Reading an antibody interface with cold-shock protein CspA

The target is cold-shock protein CspA from Nocardia: MPEGSVKWFNIERGFGFIANDDGSDIYVHYTEIPSNRKNEDGYRYLRPEERVEFEIADGENDRLKAIDIRLVN

The starting binder is an antibody Fv with heavy and light chains: VH: QVQLVQSGAEVKKPGSSVKVSCKASGGSSNFYTVFMSWVRQAPGQGLEWMGGILPVIDTINYAQKFQGRVTITADESTSTAYMELSSLRSEDTAVYYCARHDYETNEDVWGQGTTVTVSS VL: DIQMTQSPSSVSTSVGDRVTITCRASQDISKLLAWYQQKPGKAPKLLIYDASNLQSGVPSRFSGSGSGTDFTLTISTLQPEDFATYYCQQDSLFTWTFGGGTKVDIK

In silico complex, binder last:
């Protein structure tokens, strides 16, 4: 099960990156964040340094993306 | 401390093409996860977006006006973006800027501009 | 493409005056709007991002507001260095659109 730490997430744009434990940076879209995890404005979010589990899927242009984000305390 | 340095001024004939380069250097010259944009300004006119690229998700968007004449590419290994405009006309005479926007930090950096003059 | 309608196209004003510039987007862009300042012969300089966030190093006399389709840039007390052209810019869906610009001139 891939795990990593949130590198950054731009809440207003709805995307960011996870530093995968294998050393790669993996793209994440807000739709992969649990739907009950929202800020005061209703935007889904991640914070830098949060630990996450995720699945890896094919993205565009031979790039990988993170799907099904789960927070790991 | 990232800087964008563009290629030098060009004088072109109608019907030809121009390719302008934009090299990122200094600081973190991260190129993969930033939006690289091309904006032109004709003499005495406003700013006109031409297109942009976000390499990490292979997103390349062009303004409708330039669709079919502009090609934007990036070479991550040299931290250099390129814009090529084909079928040049006199109204393409302008200063062409590259701009780098980092959605992580909101750092916003512009190149010095490249003057392209199209005349017969 | 999203259209940005900026007004006024120019304003003649004095040091110390309040200046208000507006932009309207052709569709809802949430808060994804920036304001730029440009002086002759120079590249544009980002003042405000995401409608209301002041860029680092920009004086607090600049402020932005709005969401959805209607946005405003305010210069509370105009300074001599603020005579320039100002552009709004939408930044949604990895596309940009600039407004037509507002030239702020002395007198």
């Amino acid at each position: 099960m891939p795990e990593g730490s949130v590198k950054w997430f731009n809440i207003e744009r709805g995307f960011g990156f996870i530093a995968n434990d294998d050393g790669s940076d993996i793209y994440v879209h807000y739709t992969e964040i649990p739907s009950n995890r929202k800020n005061e404005d209703g935007y889904r979010y991640l914070r830098p340094e949060e630990r996450v589990e995720f699945e890896i899927a094919d993205g565009e242009n031979d790039r990988l993306k993170a799907i099904d984000i789960r927070l790991v305390n | 401390q990232v800087q964008l340095v563009q290629s030098g001024a060009e004088v072109k004939k109608p019907g030809s093409s121009v390719k302008v380069s934009c090299k990122a250097s200094g600081g973190s010259s991260n190129f993969y996860t930033v939006f690289m944009s091309w904006v032109r300004q004709a003499p005495g006119q406003g700013l006109e977006w031409m297109g942009g690229i976000l390499p990490v998700i292979d997103t390349i968007n062009y303004a409708q006006k330039f669709q079919g004449r502009v090609t934007i590419t990036a070479d991550e290994s040299t931290s250099t973006a390129y814009m090529e405009l084909s079928s040049l006309r006199s109204e393409d005479t302008a200063v062409y800027y590259c701009a780098r926007h980092d959605y992580e930090t909101n750092e916003d950096v512009w190149g010095q501009g490249t003057t392209v003059t199209v005349s017969s | 493409d999203i259209q940005m309608t900026q007004s006024p196209s120019s304003v003649s004003t004095s040091v110390g005056d309040r200046v208000t510039i507006t932009c309207r987007a052709s569709q809802d862009i949430s808060k994804l709007l920036a304001w730029y300042q440009q002086k002759p012969g120079k590249a544009p300089k980002l003042l405000i991002y995401d409608a209301s966030n002041l860029q680092s190093g920009v004086p607090s006399r600049f402020s932005g507001s709005g969401s959805g389709t209607d946005f405003t840039l305010t210069i509370s007390t105009l300074q001599p260095e603020d005579f320039a052209t100002y552009y709004c810019q939408q930044d949604s869906l990895f596309t940009w659109t600039f407004g037509g610009g507002t030239k702020v001139d002395i007198k």

Residues are numbered sequentially along each chain, without an antibody numbering scheme. All structures and changes in binding described here come from computation, not experiment.

The site centers on the target's strand aromatics W8, F15, F17 and Y27. Around them lie N10, helical E12 and R13, loop residues Y43 and N61, and R63. The heavy chain covers most of the aromatic face and reaches N61 and R63, while the light chain meets E12, R13, F15 and Y43. Each variant is compared with the parent, the best design so far.

Q: Heavy-chain Y32 rests against target R63, V56 against F17, and Y103 against R13 and F15, with a backbone hydrogen bond to N10. Light-chain S30 hydrogen-bonds to target Y43. What follows from heavy-chain Y32E + V56I + Y103D with light-chain S30K?

A: The variant is expected to reduce affinity and is dropped. It has no reliably modelled pose. Trading broad aromatic rings for small acids may cost packing, but no single mutation can be blamed.

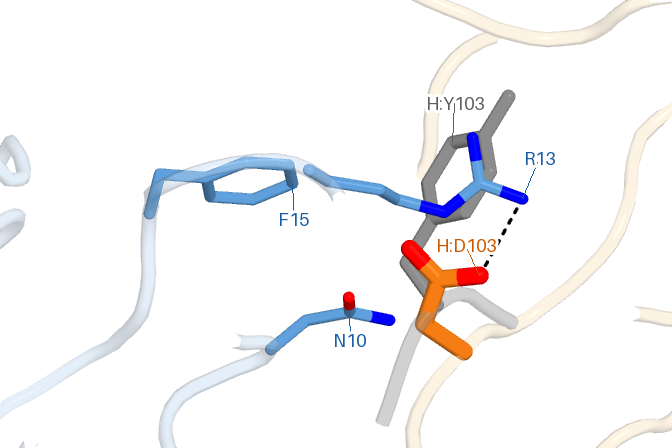
Heavy-chain Y103D near target N10, R13 and F15, with the old side chain gray, the new one orange and target residues blue. Only one of the repeated predictions is pictured each time, with dashes for its possible hydrogen bonds; some don't hold up in repeat predictions, and the text doesn't count them.

Q: Light-chain D50, in CDR-L2, forms a salt bridge with target R13 but sits near the like charge of E12. What does D50V do?

A: Predicted affinity stays about level, so the parent stands. Valine packs against target E12, while light-chain L32 loses that contact. Relief from repulsion may offset the lost salt bridge.

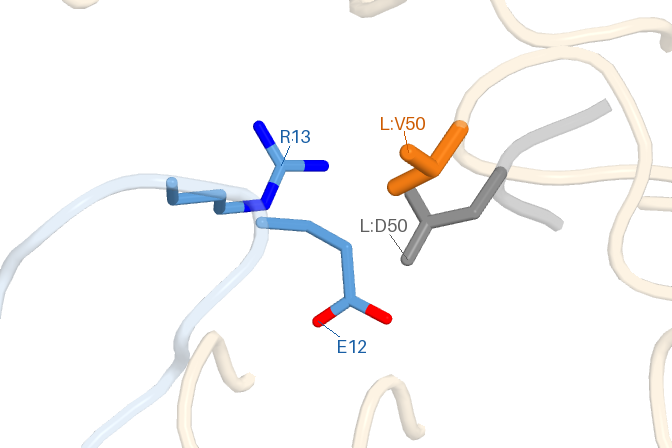
Light-chain D50V beside target E12 and R13.

Q: Heavy-chain T33, in CDR-H1, lies against target F17. How does T33Q compare?

A: It is expected to enhance affinity and becomes the parent. Glutamine also touches F17, so the contacts alone do not explain the gain. Its longer side chain may fit the ring better while offering an amide to polar neighbors.

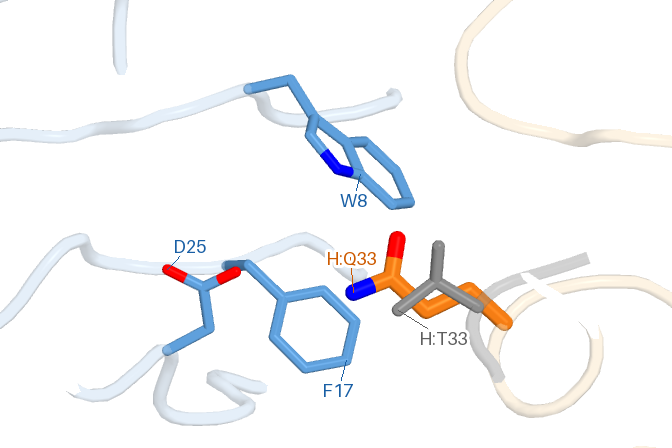
Heavy-chain T33Q with target W8, F17 and D25.

Q: Heavy-chain Y32 now touches target F17 and R63, D58 hydrogen-bonds to N61 close to acidic E60, and E104 packs and hydrogen-bonds with W8. Light-chain L32 meets target E12 and R13. What about heavy-chain Y32K + D58T + E104M with light-chain L32V?

A: This set is expected to reduce affinity sharply and is discarded. No dependable pose emerges. Lysine could repel target R63, and methionine cannot match glutamate's hydrogen bonding, though neither effect is isolated.

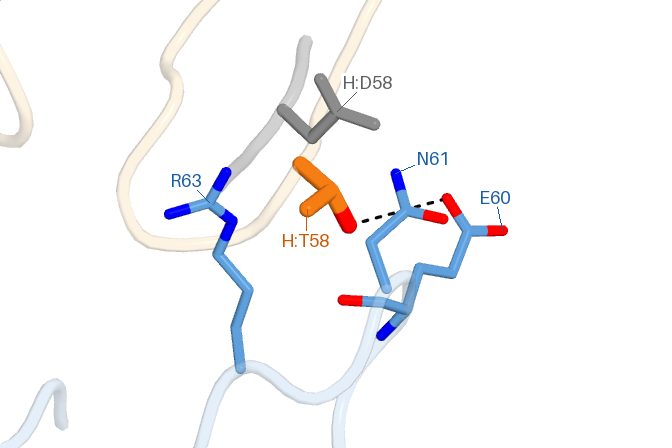
Heavy-chain D58T near target E60, N61 and R63.

Q: Light-chain L93, in CDR-L3, has no lasting contact with the target. Does L93I matter?

A: Affinity is expected to change little, and the mutation is not kept. Isoleucine reaches target R13, but this contact apparently adds little.

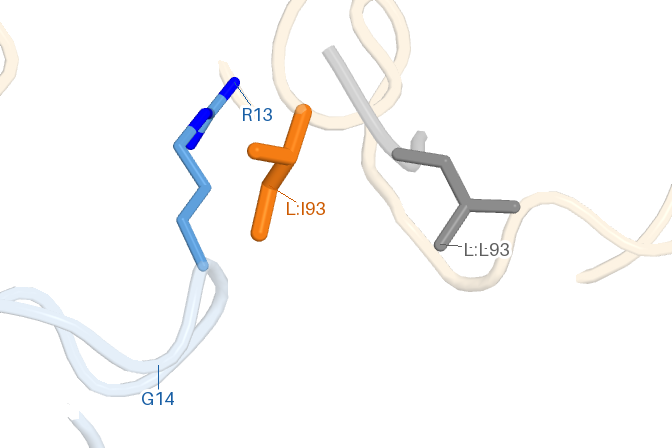
Light-chain L93I beside target R13 and G14.

Q: Heavy-chain P55, in CDR-H2, only grazes target R63, and light-chain L93 remains out of contact. What happens with heavy-chain P55D and light-chain L93I?

A: The prediction is essentially unchanged affinity, leaving the parent in place. Aspartate forms a salt bridge and a backbone hydrogen bond with target R63, while isoleucine makes no steady contact. The cost of taking a charge out of water may cancel the benefit of pairing it.

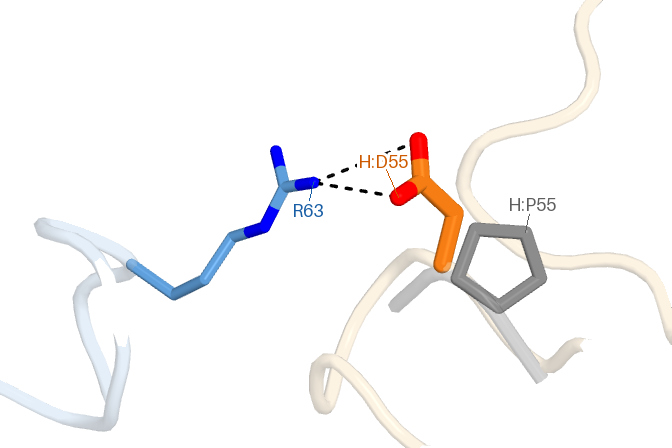
Heavy-chain P55D beside target R63.

Q: Heavy-chain P55 still skims target R63, while D58 lies against E60 and N61, hydrogen-bonding to the latter. What comes of heavy-chain P55D + D58G?

A: The pair is expected to enhance affinity, and both are carried forward. Heavy-chain D55 again engages target R63, and G58 bonds to N61 through the backbone. Since P55D brought no gain alongside light-chain L93I, D58G or the pairing likely matters. The loop's acid in effect moves away from a like charge, target E60, toward an opposite one.

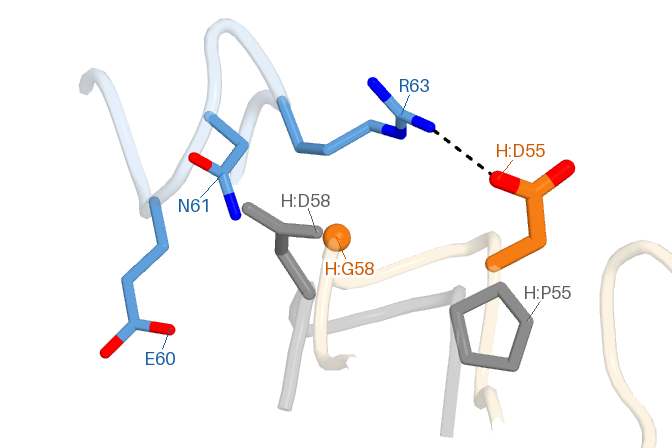
Heavy-chain D58G and P55D with target E60, N61 and R63.

Q: Neither heavy-chain F35, in CDR-H1, nor light-chain L93 holds a target contact. What is the effect of heavy-chain F35Y with light-chain L93I?

A: No appreciable shift in affinity is expected, and the parent stays. Neither new side chain settles against the target, which fits these conservative swaps having little effect.

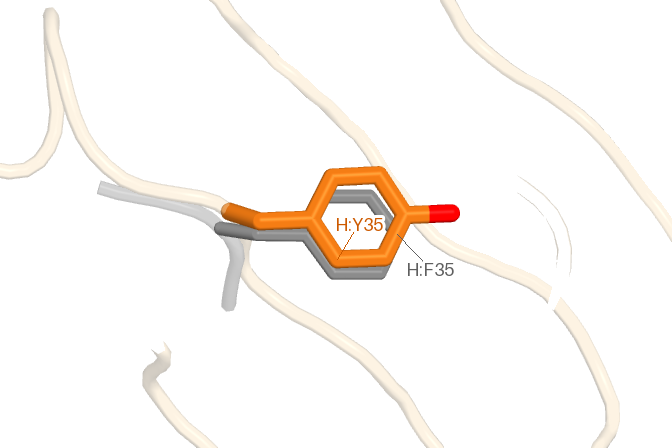
Heavy-chain F35Y, with no target residue near enough to draw.

Q: In the current parent, heavy-chain Q33 touches target F17 and hydrogen-bonds to D25, D55 pairs with R63, and G58 bonds to N61. Light-chain S52 makes no regular contact. How does heavy-chain Q33R + D55P + G58L with light-chain S52T fare?

A: It is expected to reduce affinity greatly and is set aside. Its placement on the target is uncertain. Proline removes the salt bridge, and the larger arginine and leucine may crowd their surroundings, but their shares cannot be separated.

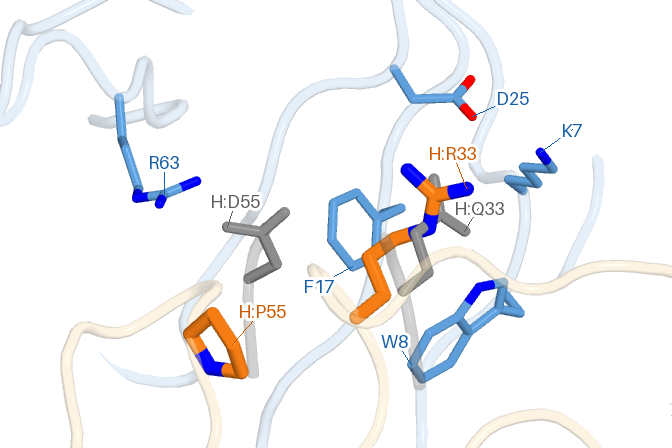
Heavy-chain Q33R and D55P with target K7, W8, F17, D25 and R63.

Q: Heavy-chain T105, in CDR-H3, has no steady target partner, while light-chain D91, in CDR-L3, packs and forms a salt bridge with target R13. What do heavy-chain T105D and light-chain D91N do together?

A: They are expected to enhance affinity and join the parent. Light-chain N91 hydrogen-bonds to target R13, including through the backbone, while heavy-chain D105 stays out of contact. Elsewhere, heavy-chain Y32 regains target R63, D55 shifts its backbone bond from R63 to N61, and G58 lets go of N61. A neutral amide seems adequate beside this arginine, perhaps because light-chain D50 supplies a countercharge, but either mutation could drive the gain.

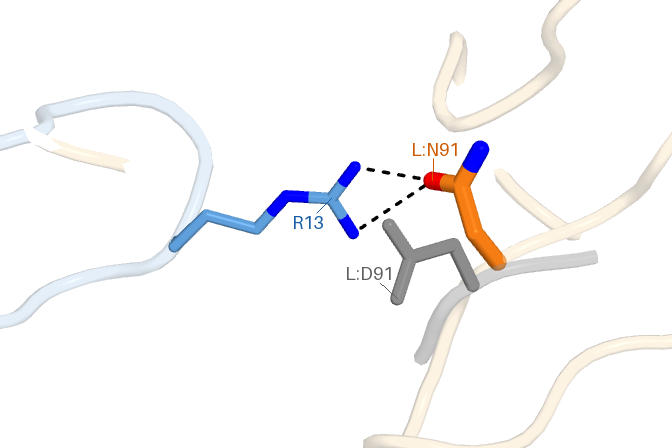
Light-chain D91N beside target R13.

Q: Heavy-chain F35, I60 and D108 and light-chain L93 all lack persistent target contacts. What results from heavy-chain F35Y + I60A + D108A with light-chain L93I?

A: This combination is expected to enhance affinity and becomes the parent. Light-chain I93 packs against target R13 and F15, as F94 leaves F15. Heavy-chain G58 and light-chain S30 recover hydrogen bonds to target N61 and Y43, respectively. The new heavy-chain residues remain out of contact. F35Y with L93I was neutral in an earlier parent, so the alanines may help indirectly through loop shape, though that is untested.

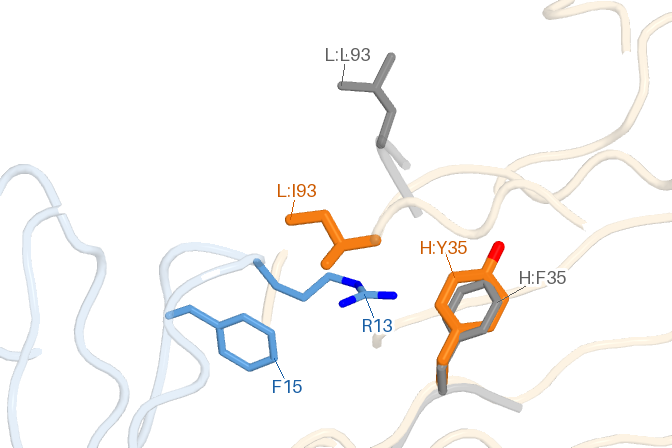
Light-chain L93I and heavy-chain F35Y with target R13 and F15, the old binder laid onto the new pose.

Q: Heavy-chain Y32 touches target F17 and R63, D55 engages N61 and R63, I57 lies on Y27, and Y103 spans W8, N10, R13 and F15. What about heavy-chain Y32E + D55W + I57L + Y103R?

A: These mutations are expected to reduce affinity severely and are left behind. The model cannot place the binder with confidence. Losing the tyrosines and the salt bridge, and putting an arginine near target R13, are all plausible causes.

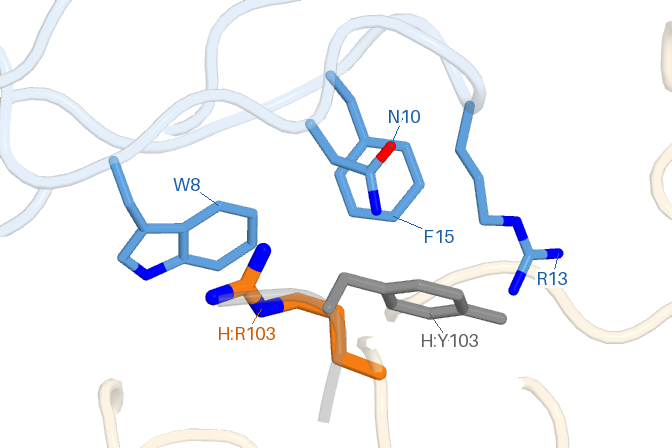
Heavy-chain Y103R among target W8, N10, R13 and F15.

Q: Heavy-chain Q33 rests on target F17 and hydrogen-bonds to D25. What does Q33T do in this parent?

A: This reversion alone is expected to reduce affinity steeply, so glutamine stays. No trustworthy pose remains. Threonine is probably too short to reach D25 while touching F17. The starting design accommodated it, which suggests the interface has come to rely on glutamine.

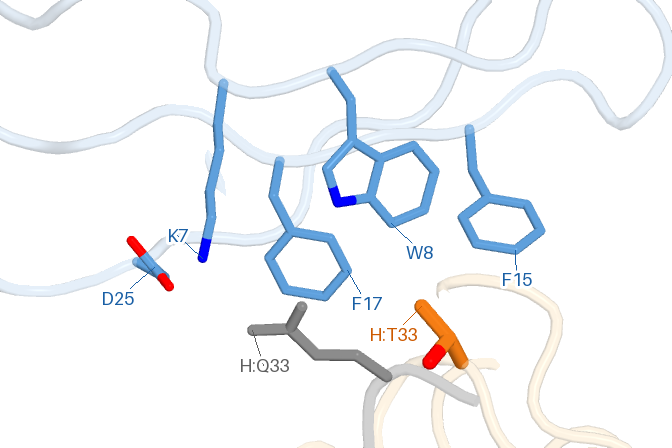
Heavy-chain Q33T with target K7, W8, F15, F17 and D25.

Q: Heavy-chain N30, in CDR-H1, just brushes target D25. How does N30Y compare?

A: It is expected to reduce affinity by a wide margin and is not adopted. Tyrosine finds no steady target contact. Losing so faint a touch hardly explains the result; the bulky ring may disturb the loop carrying heavy-chain Y32 and Q33.

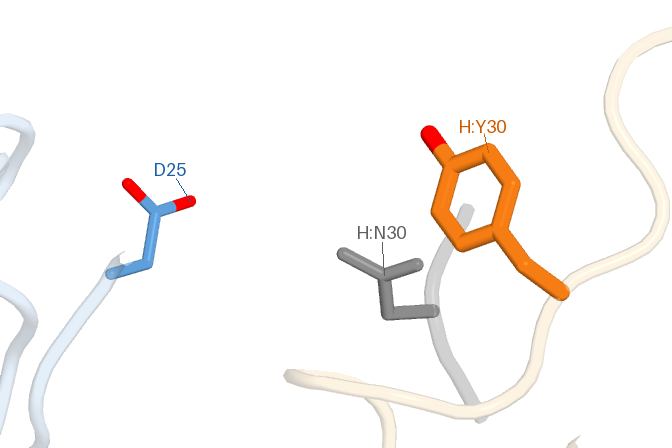
Heavy-chain N30Y near target D25.

Q: Heavy-chain Q33 meets target F17 and D25, D55 meets N61 and R63, V56 packs on F17 and Y27, and E104 lies against W8. What follows from heavy-chain Q33Y + D55K + V56N + E104W?

A: A large reduction in affinity is expected, and the parent is retained. The pose is unresolved. Lysine would face the like charge of target R63, asparagine puts polarity on an aromatic patch, and the new rings may not fit; any could contribute.

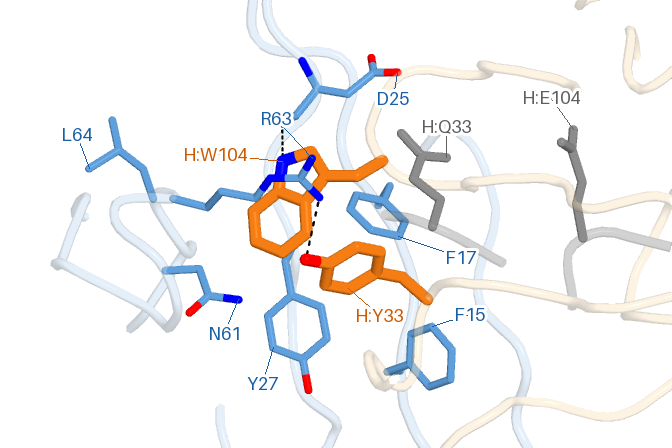
Heavy-chain Q33Y and E104W with target F15, F17, D25, Y27, N61, R63 and L64.

The best design carries heavy-chain T33Q + F35Y + P55D + D58G + I60A + T105D + D108A and light-chain D91N + L93I. Its interface is confidently modelled, and it is expected to enhance affinity greatly over the start.

Its sequence is: VH: QVQLVQSGAEVKKPGSSVKVSCKASGGSSNFYQVYMSWVRQAPGQGLEWMGGILDVIGTANYAQKFQGRVTITADESTSTAYMELSSLRSEDTAVYYCARHDYEDNEAVWGQGTTVTVSS VL: DIQMTQSPSSVSTSVGDRVTITCRASQDISKLLAWYQQKPGKAPKLLIYDASNLQSGVPSRFSGSGSGTDFTLTISTLQPEDFATYYCQQNSIFTWTFGGGTKVDIK

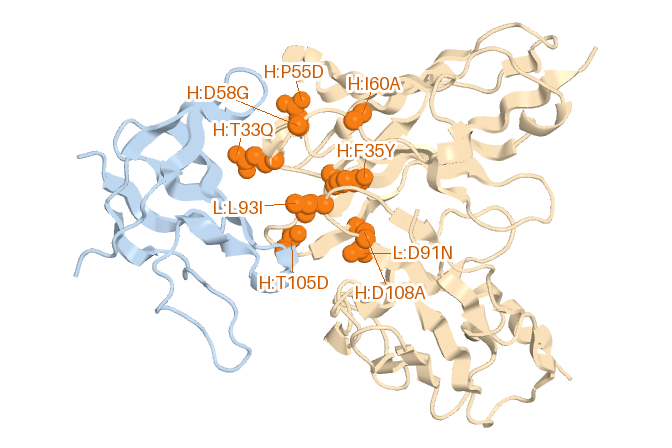
The final complex, with the target pale blue, the binder pale orange and side chains that differ from the start as orange spheres.

For this target, the predictions favor covering W8, F15, F17 and Y27 with aromatic and aliphatic side chains, here heavy-chain Y32, L54, V56, I57 and Y103, with E104 also lying against W8. The clearest single preference is glutamine at heavy-chain 33, linking target F17 and D25. Near target N61 and R63, they favor aspartate at heavy-chain 55 together with glycine at 58, while framework E76 also pairs with R63. Target R13 appears well served by an amide at light-chain 91 and packing from L32 and I93; its salt bridge to light-chain D50 seems dispensable.

The predictions argue against threonine at heavy-chain 33 and tyrosine at 30. Less certainly, since these changes came only in groups, they discourage replacing heavy-chain Y32 or Y103 with charged residues, or placing positive charges beside target R13 and R63.